A helical minibinder on the dynein light chain of Hexamita inflata

The binder covers a largely hydrophobic sheet on the dynein light chain of Hexamita inflata, flanked by helices and edged with charged side chains. It has 70 residues and lays two helices across this surface. Nothing here was tested at the bench: the structures and all changes in binding are a model's predictions.

Target sequence: MTQADVKELYERIPKHIGVAGFIIFTDEGVKIESSFQDEETFKYRKEILQFALTSRAAIQDIDPNNELHYLRVRSDRREYICIPRDKYFIIVITLPDKIQELKKMGVEKKDK

Starting binder: GLTEEDIEDILEGVNEAFQIVFEDIYEALEEEADEGEEEEIEEIRELMEAFLAELMANLEPRLREILEAQ

Mutations always refer to the binder. Each design is made from, and compared with, the working design, the best so far.

The first design is L29H/E32G/E35R. Binder Leu29 and Glu32 rest against target Lys103, while Glu35, in the connecting loop, has no lasting partner. Predicted binding is essentially unchanged, and the starting design stays. None of the new residues holds on to the target, suggesting that these contacts with Lys103 contribute little.

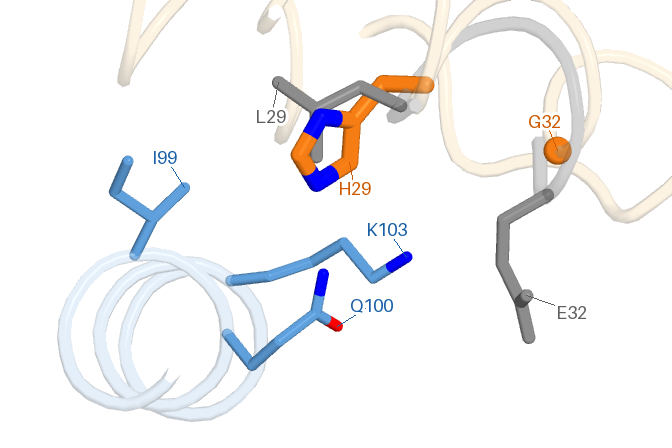
L29H/E32G near target Ile99, Gln100 and Lys103, with old side chains in gray overlaid on the new pose, new ones in orange and target residues in blue. These views use one predicted model apiece and draw its polar contacts as dashes; some don't hold up in repeat predictions, and the text doesn't count them.

In D6N/D9L/L55Y, binder Asp6 starts out paired with target Lys87 and hydrogen-bonded to Tyr88, Asp9 paired with target Arg85, and Leu55 against target Tyr10 and Phe22. The design is predicted to bind worse and is dropped. Both salt bridges disappear, as does one from binder Glu12 to Arg85, and Tyr55 loses target Tyr10. Either weaker charge pairing or the bulkier ring could be responsible.

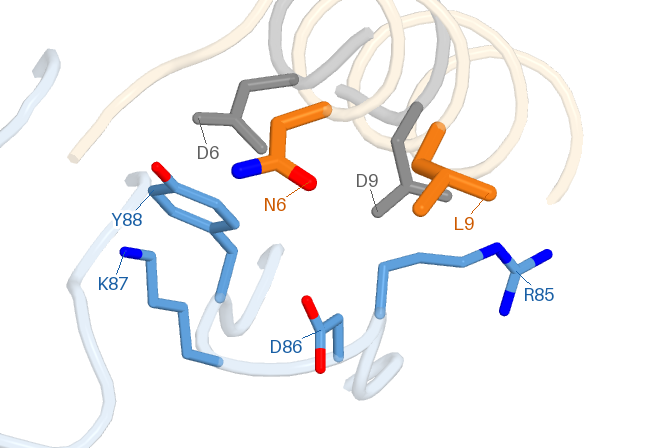
D9L and D6N beside target Arg85, Asp86, Lys87 and Tyr88.

G1N/V14L/E35G/N58Q alters the binder's tip and loop, along with Val14, which touches target Ile90, and Asn58, which touches target Met1 and Leu9. The predicted effect is neutral, so nothing is kept. Leu14 also reaches target Phe22, while Gln58 lets go of Met1. There appears to be room for a slightly larger aliphatic residue at position 14.

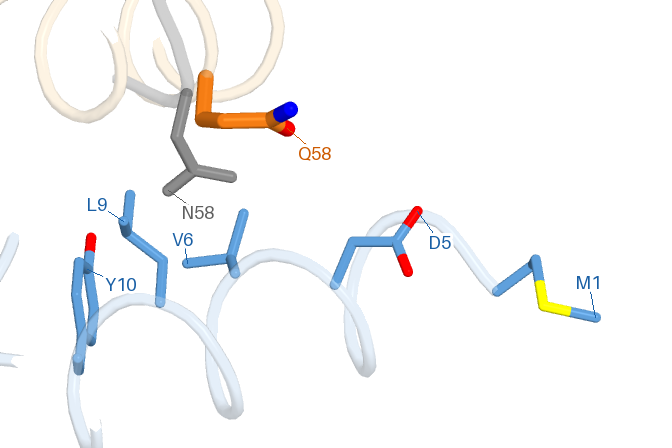
N58Q with target Met1, Val6, Leu9 and Tyr10.

F22M/E35S/E37K replaces binder Phe22, which only grazes target Ile17, and two glutamates without stable partners. Predicted binding stays about level, and the working design stands. Met22 makes no lasting contact and Lys37 meets target Gly106, a peripheral touch that seems to add little.

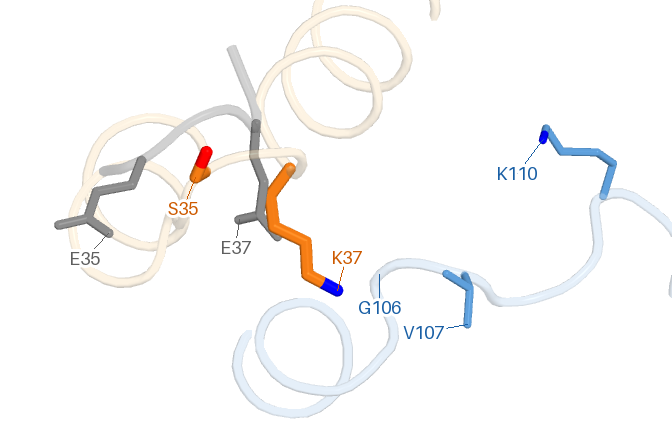
E37K and E35S near target Gly106, Val107 and Lys110.

I10W/V21I/G36R changes binder Ile10, seated on target Ile24 and Tyr88, Val21, seated on target Val92 and Thr94, and the free loop residue Gly36. By the model, this design is far less likely to bind, and it is discarded. No reliable bound arrangement emerges, so there are no new contacts to read. Extra bulk against the sheet is a plausible cause, though the loop glycine may also matter.

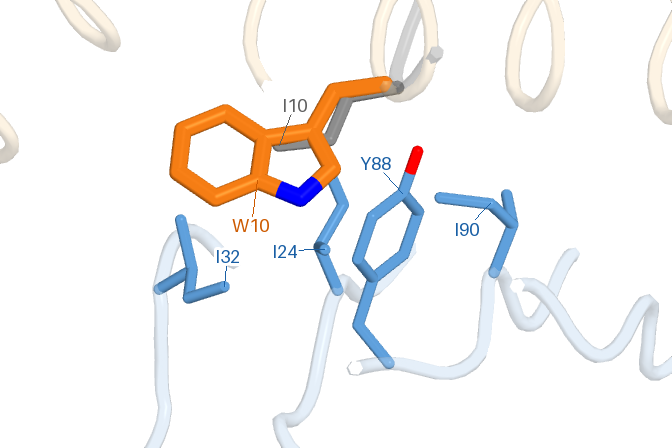
I10W among target Ile24, Ile32, Tyr88 and Ile90.

I10M/F22L/E35L revisits binder Ile10, on target Ile24 and Tyr88, together with the marginal Phe22 and unengaged Glu35. Predicted binding is about the same, and the mutations are left behind. Met10 keeps the old partners, adds target Ile32 and forms a backbone hydrogen bond to Tyr88. A flexible chain may fit where a rigid tryptophan ring would not.

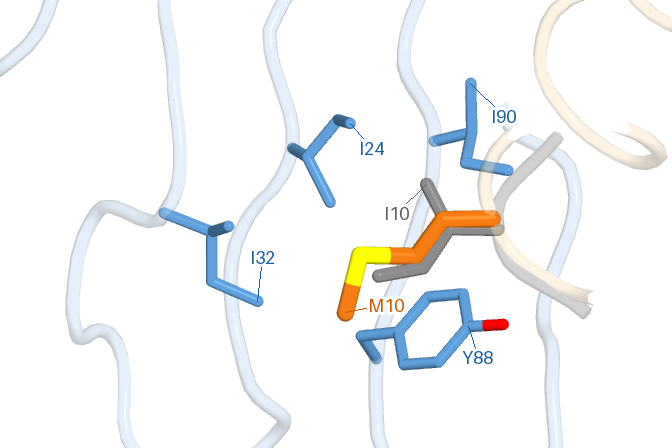
I10M among target Ile24, Ile32, Tyr88 and Ile90.

In A28Q/E32A/E40Q, the binder's original Ala28 and Glu32 lie against target Lys103, and Glu40 against target Lys110. Predicted binding is greatly improved, and this becomes the working design. Gln28 brushes target Arg74, Ile99, Gln100 and Lys103, Ala32 stays on Lys103, and Gln40 is free. Elsewhere, binder Val14 gains target Ile24 and binder Phe22 gains target Val19. These modest shifts do not explain so large a gain. Removing two charges from a very acidic binder may ease internal repulsion, but no mutation can be credited alone.

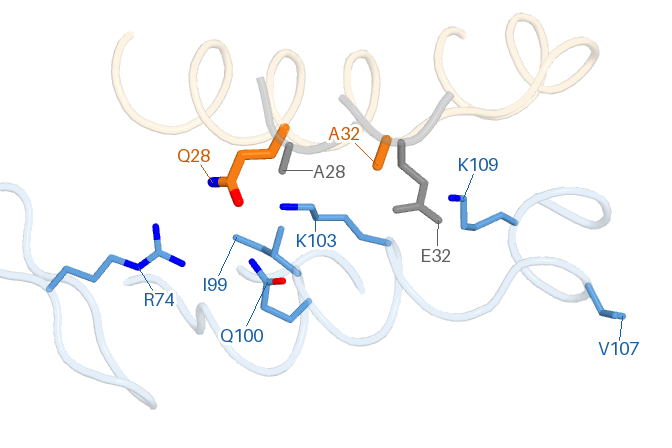
A28Q/E32A facing target Arg74, Ile99, Gln100 and Lys103.

F22K/Q28M/R62A replaces binder Phe22, now on target Val19, the lightly engaged Gln28, and Arg62, which forms a salt bridge with target Glu33. The predicted effect is negative, and the design is set aside. Met28 settles against target Arg74 and Ile99, but Lys22 finds no partner and Ala62 cannot pair with Glu33. These losses probably outweigh the added packing.

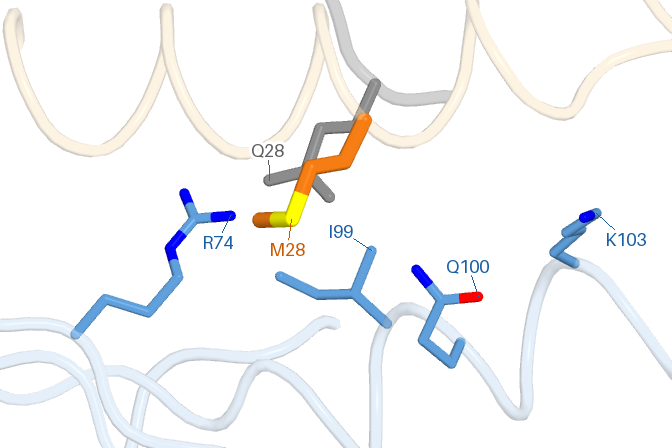
Q28M facing target Arg74, Ile99, Gln100 and Lys103.

D9E/E16R/I20M involves binder Asp9 and Glu16, both paired with target Arg85, and Ile20, on target Tyr70. The design is predicted to bind about equally well and is not adopted. Glu9 preserves its salt bridge and Met20 its packing. Arg16 still lies on target Ile83, as Glu16 did, but brings a positive charge near Arg85. This edge seems tolerant of charge changes.

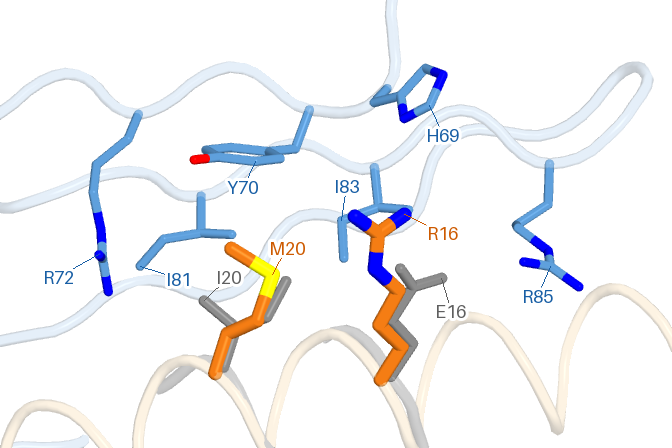
E16R/I20M near target Tyr70, Ile81, Ile83 and Arg85.

Of the binder residues changed in G1S/E30L/I44L, only Ile44 steadily touches the target, at Ile17. Predicted binding is improved, and all three mutations are carried forward. Leu44 keeps that contact, while Ser1 and Leu30 make none. Binder Ala17, Phe18 and Ile20 gain target Ile90, Val19 and Ile83, respectively. Leucine favors a helix more than isoleucine does, so the benefit may come indirectly, through better seating of the helices.

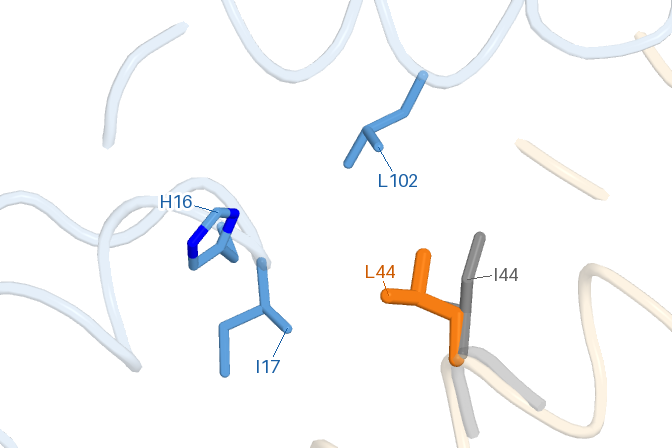
I44L beside target His16, Ile17 and Leu102.

V21Y/E37I/L59H changes binder Val21, on target Ile81, Val92 and Thr94; Glu37, hydrogen-bonded to the backbone of target Val107; and Leu59, on target Ile24 and Glu33. Predicted binding is sharply reduced, and the design is rejected. Tyr21 hydrogen-bonds to the backbone of target Ile17 and Gly18, His59 bonds to Glu33, and Ile37 merely touches target Gly106. The new bonds probably fail to repay the cost of placing bulky or polar groups in a hydrophobic interface.

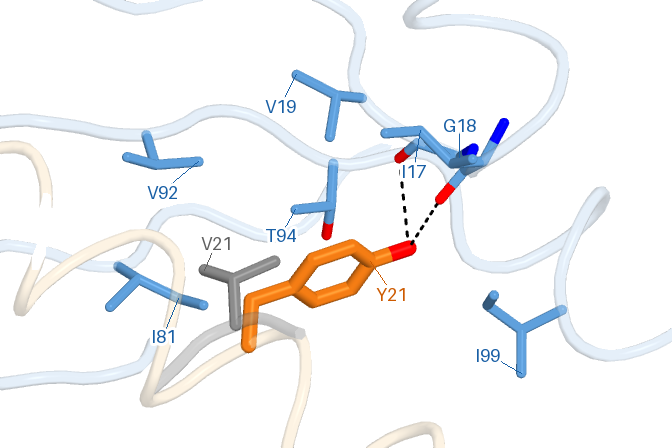
V21Y among target Ile17, Gly18, Val19, Ile81, Val92 and Thr94.

D9L/V21A/D34G/N58A replaces binder Asp9, paired with target Arg85; Val21, on the sheet; Asp34, grazing target Val107; and Asn58, which touches target Met1 and Leu9 and hydrogen-bonds to Tyr10. The predicted effect is positive, making this the working design. Leu9 and Ala21 only skim the target, Gly34 is free, and Ala58 retains Met1. Binder Ala17 gains target Val92, and Ser1 forms a backbone hydrogen bond to target Lys87. A smaller residue at 21 may let the helix settle closer, although its effect is not isolated. D9L has now accompanied both a loss and a gain, so its salt bridge appears dispensable.

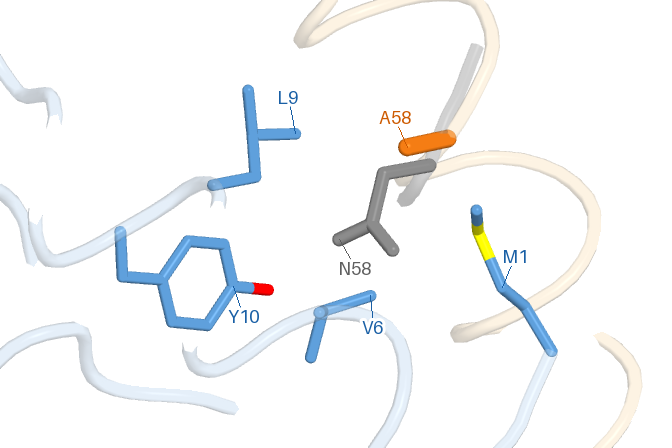
N58A with target Met1, Val6, Leu9 and Tyr10.

In D6K/A21S/L55N/L63V, binder Asp6 initially hydrogen-bonds to target Tyr88, Leu55 lies on target Tyr10 and Phe22, Ala21 skims the sheet and Leu63 grazes target Ile32. The design is predicted to bind much worse and is not kept. The model cannot place it with any certainty. Polar side chains at 21 and 55 would be costly to bury, and the charge reversal at 6 may contribute.

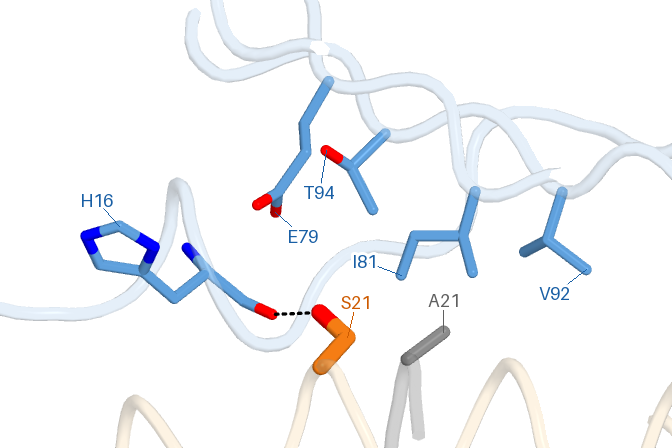
A21S near target Ile81, Val92 and Thr94.

L2Q/F51I/E65R alters binder Leu2, on target Tyr88; Phe51, spanning target Leu9, Ile13 and Pro14; and Glu65, hydrogen-bonded to the backbone of target Thr2. Binding is less likely by the model, so the working design remains. Gln2 and Arg65 disengage, and Ile51 reaches only Ile13. Each site loses contact, and any of them could account for the decline.

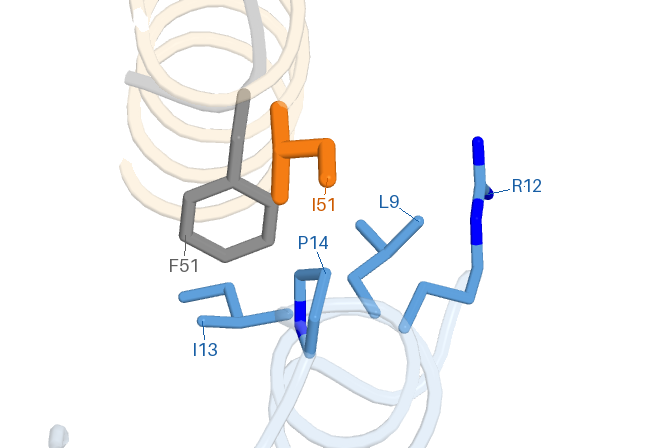
F51I beside target Leu9, Arg12, Ile13 and Pro14.

I20Y/L44M/R62H changes binder Ile20, on target Tyr70 and Ile81; Leu44, on target Ile17; and Arg62, which lies along target Met1, Thr2, Gln3 and Val6 while pairing with Glu33. The predicted effect is strongly negative, and the mutations are dropped. Tyr20 and Met44 retain the old partners. His62 keeps Val6 but offers Glu33 a hydrogen bond in place of the salt bridge, and binder Glu65 loses Thr2. Loss of the long, charged arginine is a likely cause, consistent with the design containing R62A, though the bulk of Tyr20 may also count.

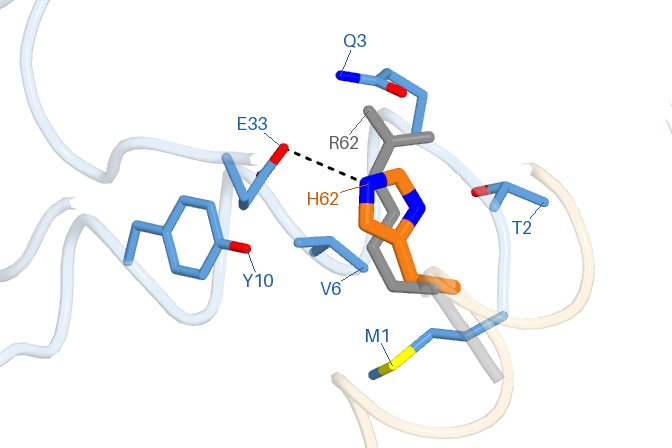
R62H with target Met1, Thr2, Gln3, Val6 and Glu33.

F18Y/L47G/F51D replaces binder Phe18, on target Phe22 and Val92; Leu47, without a steady partner; and Phe51, on target Leu9, Ile13 and Pro14. Predicted binding is reduced, and the design is passed over. Tyr18 adds target Pro14 and Val19, while Asp51 keeps Ile13 and hydrogen-bonds to target His16. A carboxylate probably covers this hydrophobic patch poorly, and Gly47 may loosen the helix.

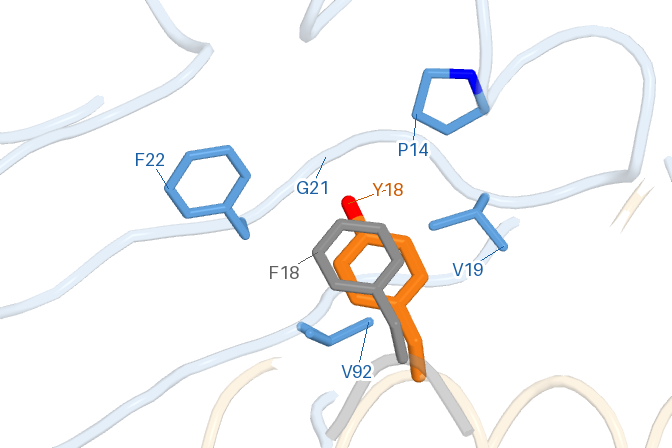
F18Y among target Pro14, Val19, Phe22 and Val92.

The best design overall combines A28Q/E32A/E40Q, G1S/E30L/I44L and D9L/V21A/D34G/N58A. It is predicted to bind far better than the start, with a confidently modelled interface.

Final binder: SLTEEDIELILEGVNEAFQIAFEDIYEQLLEAAGEGEEEQIEELRELMEAFLAELMAALEPRLREILEAQ

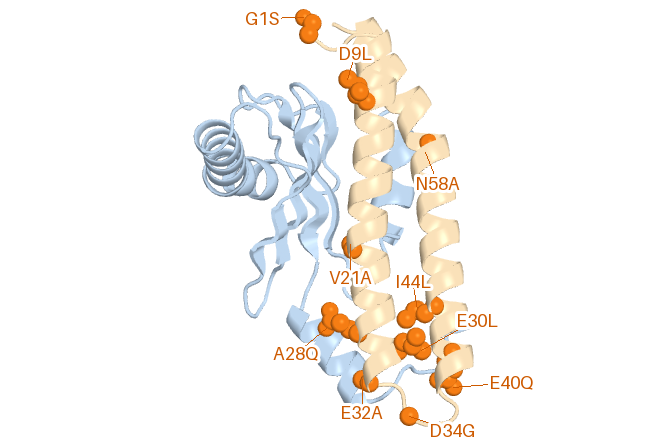
The final complex, with the target in pale blue, the binder in pale orange and side chains that differ from the start as orange spheres.

The predictions favor a binder with a closely fitted hydrophobic face. On its first helix, Ile10, Val14, Ala17, Phe18 and Ile20 cover the target's sheet, with a small nonpolar residue at 21. On its second, an aromatic ring at 51 covers target Leu9, Ile13 and Pro14, and leucines at 55 and 59 meet target Phe22. At the rim, the favored anchors are binder Arg62, paired with target Glu33, and Asp6, bonded to target Tyr88, while charge pairing with target Arg85 seems more negotiable. Neutral residues at binder positions 28, 32 and 40 together accompany the largest predicted gain.

Because the mutations come in groups, the cautions remain inferences. The predictions argue against a large ring at binder position 10, bulk or polarity at 21, polar residues at 51, 55 and 59, and a shorter side chain at 62. On this surface, a new hydrogen bond appears to be a poor exchange for hydrophobic fit.